A glutamate on a surface helix of bacterial dTDP-4-dehydrorhamnose 3,5-epimerase marks this site, with hydrophobic side chains and the enzyme's N-terminal strand alongside it. The binder is a nanobody of 117 residues, numbered sequentially along the chain. All structures and binding effects described here come from computation, and none has been measured at the bench.

Target sequence: MFLITCKKYNDKRGYFIESYNREEFASIDVNNIFVQDNLSFSLKAGTIRGLHFQKGSFEQSKLLKVISGSILDIFVDIRQDSPNFGKHFSYNLNSESGSLLIPRGFAHGFCSLEDNTLISYKVDNFYNKESESGIIWSDPDLNIKWPEFGNYEISEKDKELLSLKELIK

Starting nanobody: DVQLVESGGGVVQPGGSLRLSCVASGYTLSSYSMGWYRQAPGKEREKVAHILNERITAYADSAKGRFTISRDESKNTVYLQMNSLRPEDTAAYYCRAKDGDGQGEYWGQGTLVTVSS

Backbone model:
Amino acid sequence: MFLITCKKYNDKRGYFIESYNREEFASIDVNNIFVQDNLSFSLKAGTIRGLHFQKGSFEQSKLLKVISGSILDIFVDIRQDSPNFGKHFSYNLNSESGSLLIPRGFAHGFCSLEDNTLISYKVDNFYNKESESGIIWSDPDLNIKWPEFGNYEISEKDKELLSLKELIK
Amino acid sequence: DVQLVESGGGVVQPGGSLRLSCVASGYTLSSYSMGWYRQAPGKEREKVAHILNERITAYADSAKGRFTISRDESKNTVYLQMNSLRPEDTAAYYCRAKDGDGQGEYWGQGTLVTVSS
């Protein structure tokens, strides 16, 4: 995991930022070849997406930036031989935060903390439906401390995900 | 030839601070991306922090909020300020320089940091 901060150039009109430059990122040992950019817009605070990953040769690294709003970002180590297998990590991110590099071998999700939250992320592998998998957000063994909202907005697909214990059987 | 020499390691109690230095010779720092890596016994070398000019800084999750990378071009030196040290920060710390235009990569010999109660 790497949190990368790029210089923001401010003036009366607003700001300019080079949020990604392949050569500069390569020099800080970020050597990913990003092939697809995604946008995710969450209308309501308390929207949970994830936890998602792709299996096998379709594994993805993600370079994530919050464009507007804020999120609690969650990633879970699912690398088979990792000493941290099944541990989760979190970041509170907003539009003033840097970009978060999430390596391959992690399941990823987030909860929007504000209405109208927009995030952008680059991936270094294409979407592949057959390799799609995920871990249920409420996994009792992970015990993720999601922000308190009265109701969460969660897709039916994400509500039907398996626990990590069920996935590794 | 580019040479990097680390210093500032030592033994410190948990919660303490150390400031590592990496002095470069044979080039000016403005041409390179500079980074700190560490390797604990029996583990792989891992990224800690990077700095590219005044435009990019990056930190590993393990360093977040505790370590600060900085540079002083007049002294051709890169620093790692380490605060709130923990036993798990015990490692050999290595400075790395990488050429922005080429494939050149240079490493120092390392400085040992031991955090123990």

The glutamate is target E24. At the start, the binder's CDR2 covers it and pairs backbone to backbone with target L3, T5 and K7. CDR1 and CDR3 meet target S27, while framework residues reach target M1, F2, D29 and Y91. Each step mutates the parent sequence, meaning the best binder so far, and is compared with it.

Step 1 combines Y to R at position 59 with K to D at position 98. Binder Y59 makes a backbone hydrogen bond with target L3, and binder K98 rests on target S27. The pair is predicted to bind far more loosely than the parent sequence. No reliable complex emerges, so the effects of the two charge changes cannot be separated.

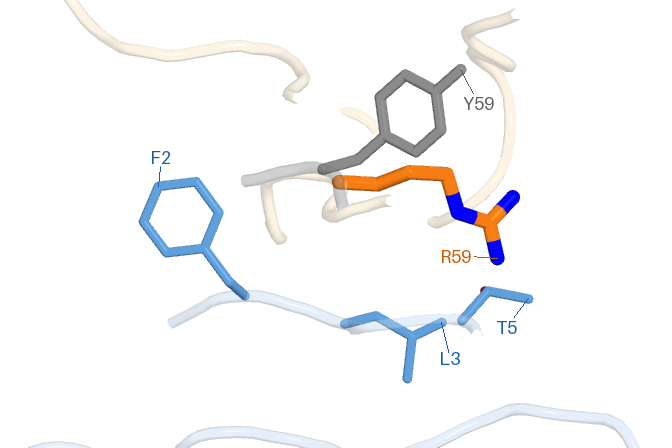
Y to R at position 59 beside target F2, L3 and T5, with the old side chain gray, the new one orange and target residues blue. Each close-up shows one of several predicted models, with close polar atoms joined by dashes; the text follows the consensus of the predictions, so the two can differ.

Step 2 makes S to A at position 33 and K to L at position 98. Both original residues lie against target S27, and binder S33 also hydrogen-bonds to its backbone. The predicted effect on binding is strongly unfavorable. Both mutations remove a polar group near the helix, but without a dependable structure neither can be singled out.

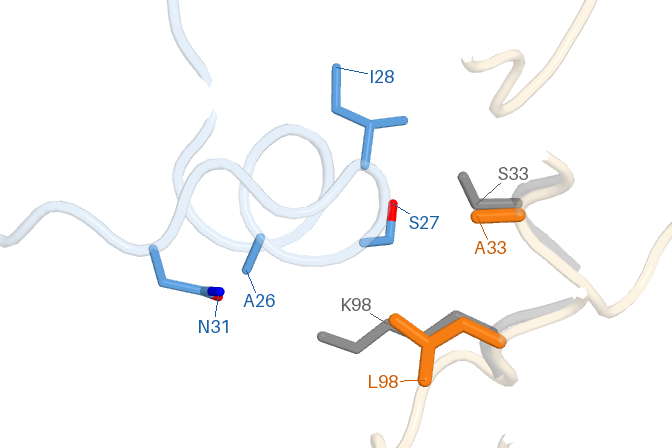
S to A at position 33 and K to L at position 98, near target A26, S27 and I28.

Step 3 brings L to R at position 52 and I to S at position 56. Binder L52 and I56 both press against target E24, and I56 also meets target F25. With the parent sequence as the baseline, predicted affinity falls sharply. The binder finds no convincing placement, perhaps because two hydrophobic side chains covering the helix become polar at once.

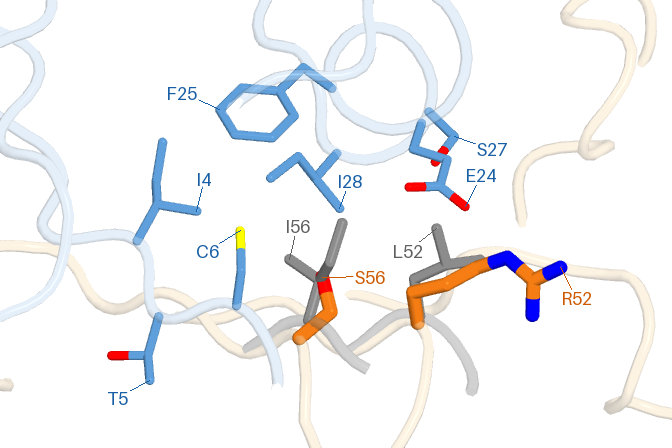
L to R at position 52 and I to S at position 56, overlaid on the parent's pose by target E24, F25 and I28.

Step 4 is K to L at position 98 alone, replacing the lysine that leans on target S27. This mutation is computed to be highly unfavorable for binding. It leaves the complex unresolved and is enough by itself to produce a loss like that of step 2. The lysine's reach or charge may matter on this polar surface, which includes the acidic target D29.

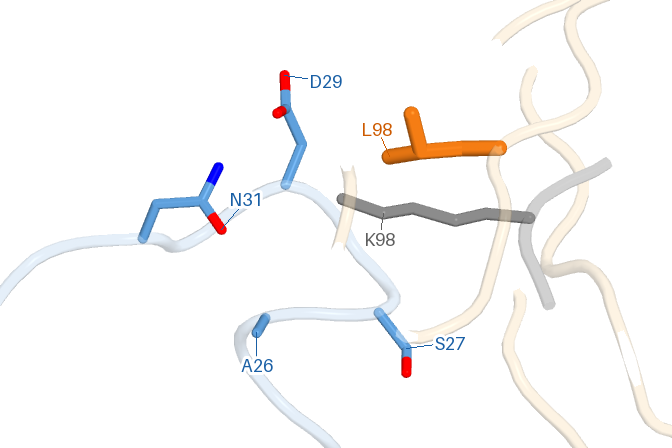
K to L at position 98, near target A26, S27, D29 and N31.

Step 5 pairs L to N at position 52 with I to T at position 56, where the old side chains cover target E24 and F25. The prediction points to a likely large loss of affinity. No trustworthy arrangement results. Asparagine and threonine roughly preserve the original branching, which suggests that shape without hydrophobic bulk is insufficient.

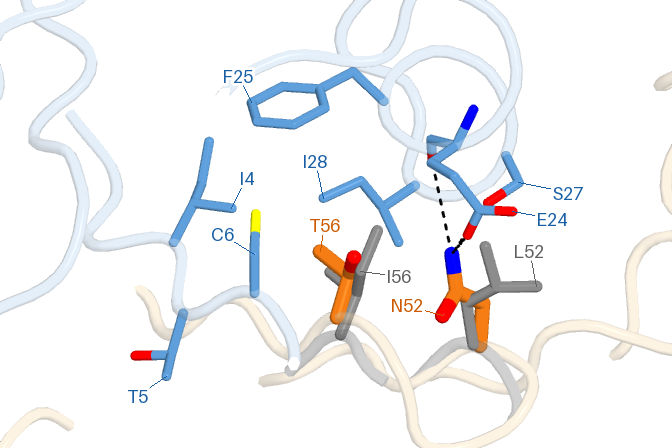
L to N at position 52 and I to T at position 56, around target E24, F25, S27 and I28.

Step 6 joins L to N at position 52 with R to L at position 55. Binder L52 sits on target E24, while binder R55 forms a salt bridge with that glutamate, lies along target K7 and bonds to its backbone. The variant is modelled as probably looser than the parent sequence. N52 hydrogen-bonds to target E24 and S27 and touches target I28, but L55 only grazes target T5. Binder K47 and R96 also lose hydrogen bonds to the target backbone. The new polar contacts apparently do not make up for these losses and the missing salt bridge.

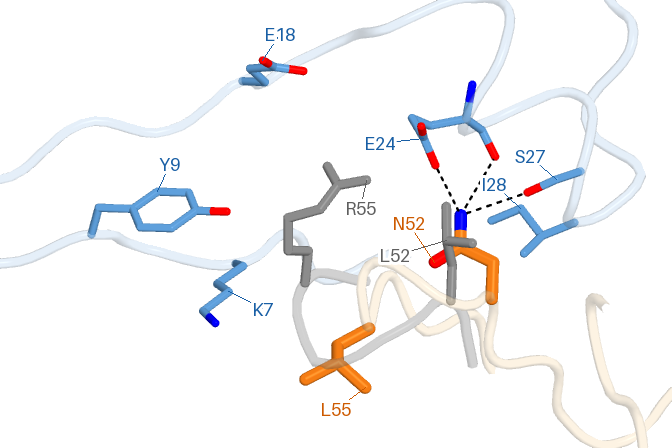
L to N at position 52 and R to L at position 55, with target K7, E18, E24 and S27.

Step 7 tries L to R at position 52 with Y to W at position 59. The leucine contacts target E24, and the tyrosine's backbone pairs with target L3. The computed effect on binding is severely unfavorable. An arginine could in principle pair with the glutamate, but no credible complex appears, and either larger side chain could be responsible.

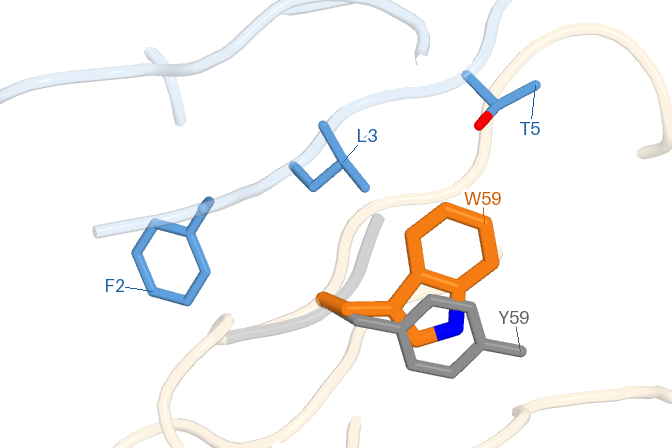
Y to W at position 59, beside target F2, L3 and T5.

Step 8 is I to T at position 56 alone, changing the residue that nestles against target E24 and F25. Relative to the parent sequence, it greatly lowers predicted affinity. The binder's placement becomes uncertain. Threonine keeps the beta branch but is shorter and carries a hydroxyl, probably a poor match for the hydrophobic surface between strand and helix.

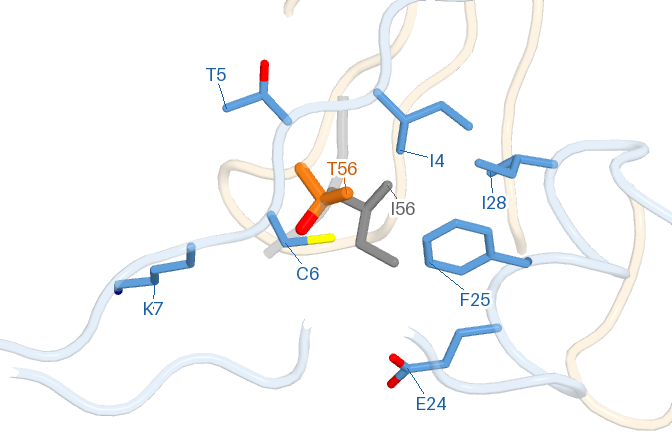
I to T at position 56, overlaid on the parent's pose among target I4, C6, E24 and F25.

Step 9 is S to A at position 33 alone. The serine touches target S27 and hydrogen-bonds to its backbone. The mutation is predicted to be favorable for binding and enters the parent sequence. A33 keeps the packing and gives up the hydrogen bond. That bond may have been worth less than the cost of stripping water from the hydroxyl.

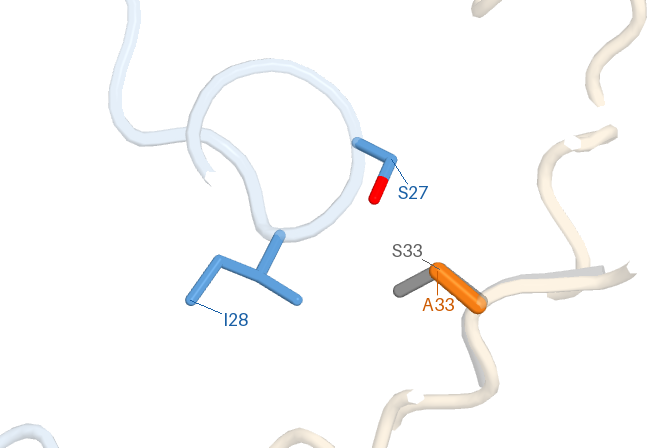
S to A at position 33, next to target S27 and I28.

Step 10 combines R to L at position 55 with D to L at position 99. In the new parent sequence, binder R55 contacts target K7 and Y9 and keeps its salt bridge to target E24, while binder D99 just brushes target S27. The calculation signals a steep drop in affinity. It yields no settled complex. Losing the positive charge at 55 is a plausible cause, as in step 6, though neither step isolates it.

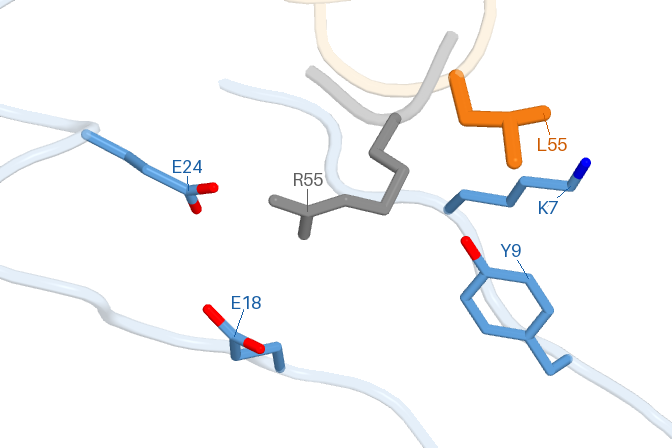
R to L at position 55, overlaid on the parent's pose near target K7, Y9, E18 and E24.

Step 11 makes A to L at position 58 and D to S at position 101. Binder A58 touches target F2 and I4, and binder D101 skims target E23. The pair is predicted to bind more tightly than the parent sequence, and both mutations are kept. L58 retains the alanine's partners and also reaches target I28, S101 has no lasting contact, and binder K64 now meets target L3. Better filling of a hydrophobic patch may help, as may removing an acid near a target glutamate.

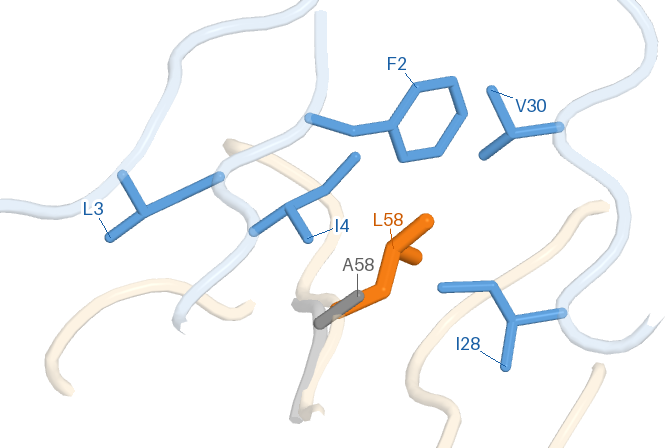
A to L at position 58, among target F2, I4, I28 and V30.

Step 12 brings E to K at position 54 and I to T at position 56. Binder E54 is only marginally in touch with target K7, and binder I56 here lies against target C6 and E24. The expected effect on binding is heavily unfavorable. No well-defined complex forms. Given step 8, the threonine could account for this, leaving the lysine's role unclear.

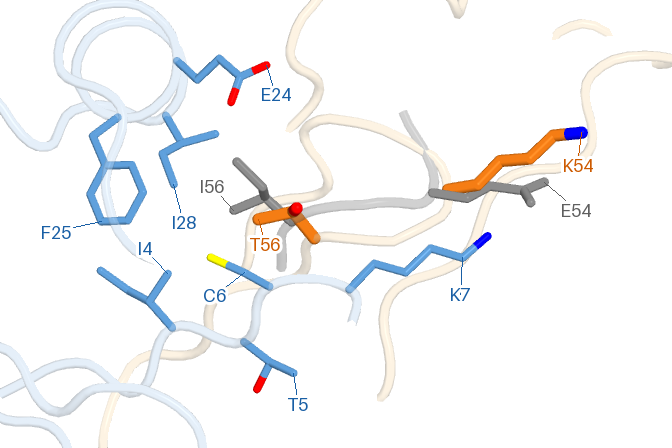
E to K at position 54 and I to T at position 56, overlaid on the parent's pose near target C6, K7 and E24.

Step 13 pairs R to K at position 55 with D to L at position 99. Binder R55 now bridges to both target E18 and E24 and contacts target K7, while D99 hardly reaches target S27. Against the parent sequence, predicted affinity rises, and both mutations carry forward. K55 preserves the salt bridges and the backbone bond to K7, and packs against both glutamates. L99 makes no stable contact, but binder S101 settles against target E23. Lysine may fit between the acids better, although the gain belongs to the pair. The contrast with step 10, which also has L99, supports a positive charge at 55.

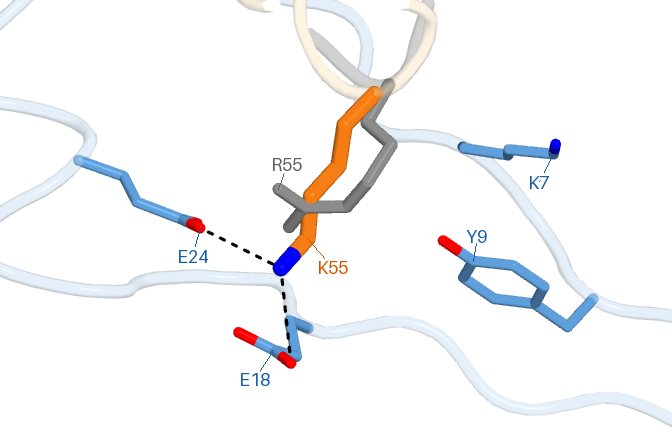
R to K at position 55, with target K7, Y9, E18 and E24.

Step 14 is L to N at position 52 alone, replacing the leucine over target E24. It is predicted to be very unfavorable for binding. N52 again hydrogen-bonds to target E24 and S27 and touches target I28. However, binder K55 loses its backbone bond to target K7 and its bridge to target E18, binder K47 loses its bridge to target D29, and binder E54 ends up near the like-charged E24. The asparagine seems to win its bonds by pulling the loop out of position.

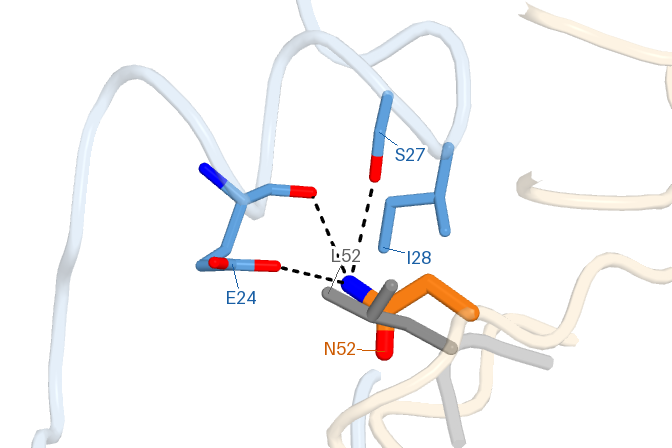
L to N at position 52, facing target E24, S27 and I28.

Step 15 applies E to K at position 54 and I to T at position 56 to the current parent sequence, where E54 grazes target K7 and I56 packs against target E24 and F25. The model warns of a major affinity loss. K54 finds no consistent partner, and T56 only brushes the target strand and I28. Binder K55 loses its bridge to target E18 and its backbone bond to target K7, and sits close to that lysine's positive charge. Both weaker packing and repulsion may contribute.

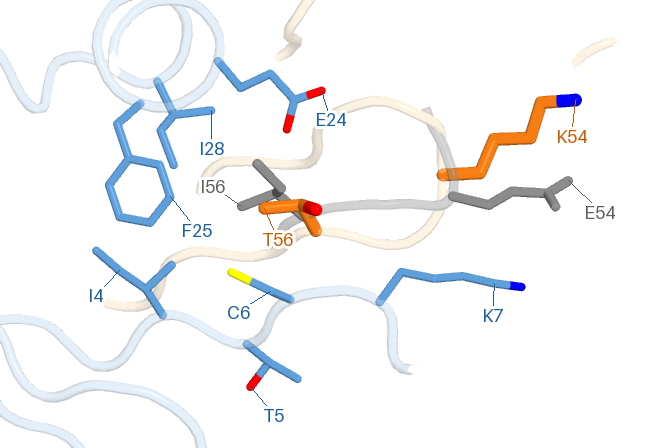
E to K at position 54 and I to T at position 56, near target K7, E24, F25 and I28.

Step 16 makes only I to T at position 56, again removing the isoleucine from target E24 and F25. The variant is predicted to be much looser than the parent sequence. T56 makes just glancing contact with target I4, T5, C6 and I28, and the rest of the interface holds. This points to the isoleucine's own packing as the missing ingredient.

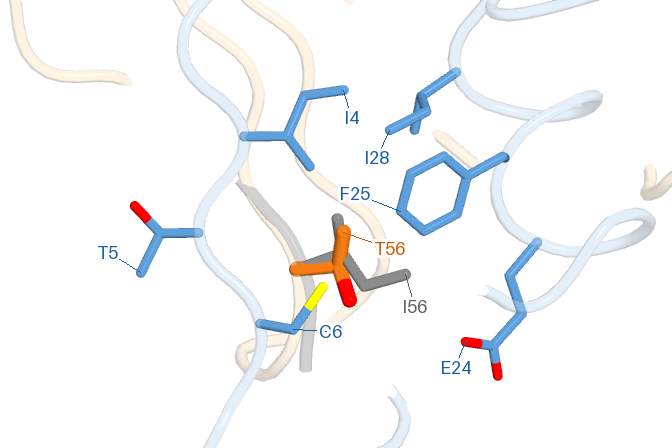
I to T at position 56, surrounded by target I4, C6, E24, F25 and I28.

Step 17 combines L to N at position 52 with E to K at position 54. The leucine rests on target E24, and the glutamate lies at the fringe of target K7. The computed effect on binding is deeply unfavorable. N52 repeats its hydrogen bonds, K54 forms a salt bridge with target E24, and binder R96 forms one with target D29. Yet binder Y37 and K47 lose their packing on D29, and K47 its bond to that backbone. The added charge pairs do not appear to compensate for replacing the leucine.

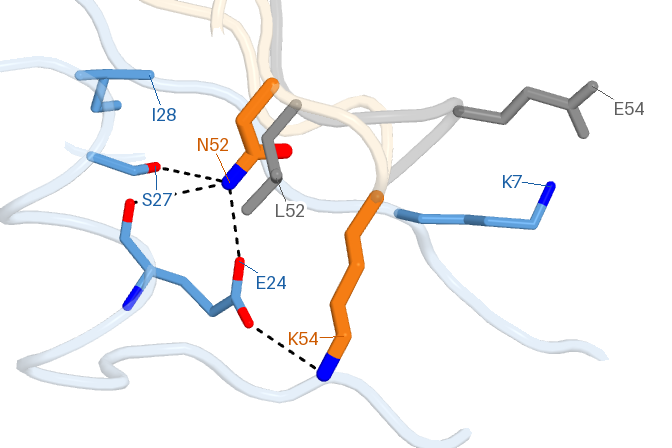
L to N at position 52 and E to K at position 54, with target K7, E24, S27 and I28.

The best design is the one from step 13, with a confidently modelled interface and far better predicted binding than the start. It carries S to A at position 33, R to K at position 55, A to L at position 58, D to L at position 99 and D to S at position 101.

Final nanobody: DVQLVESGGGVVQPGGSLRLSCVASGYTLSSYAMGWYRQAPGKEREKVAHILNEKITLYADSAKGRFTISRDESKNTVYLQMNSLRPEDTAAYYCRAKLGSGQGEYWGQGTLVTVSS

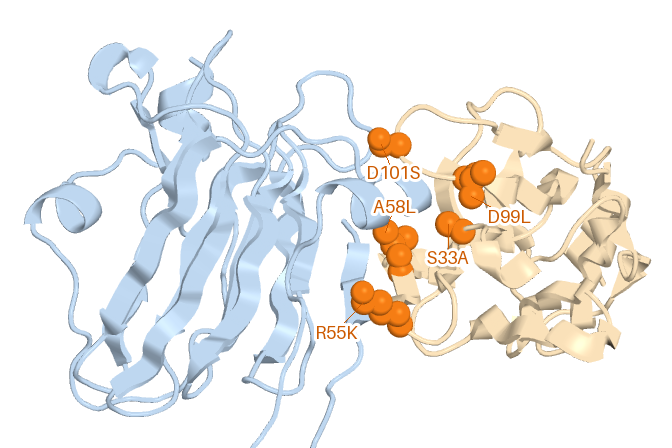
The whole final complex, with the target pale blue, the binder pale orange and side chains that differ from the start as orange spheres.

The predictions favor a binder whose backbone pairs with the target's N-terminal strand through positions 55, 57, 59 and 61, while hydrophobic side chains cover the neighboring helix. That means leucine at 52 over target E24 and isoleucine at 56 against target E24 and F25. Leucine at 58 suits target F2, I4 and I28, and a positive residue at 55 suits target E18 and E24, though each was changed only alongside another mutation. Beside target S27, the models prefer alanine at 33 and lysine at 98. Binder Y37 and K47 hold target D29, and positions 99 and 101 tolerate losing their acids.

The predictions argue against polar replacements at 52 or 56, leucine at 55 or 98, and trading close packing for extra hydrogen bonds. Lysine at 54 and arginine or tryptophan at 59 appear only in poorly performing pairs, so their individual effects remain uncertain.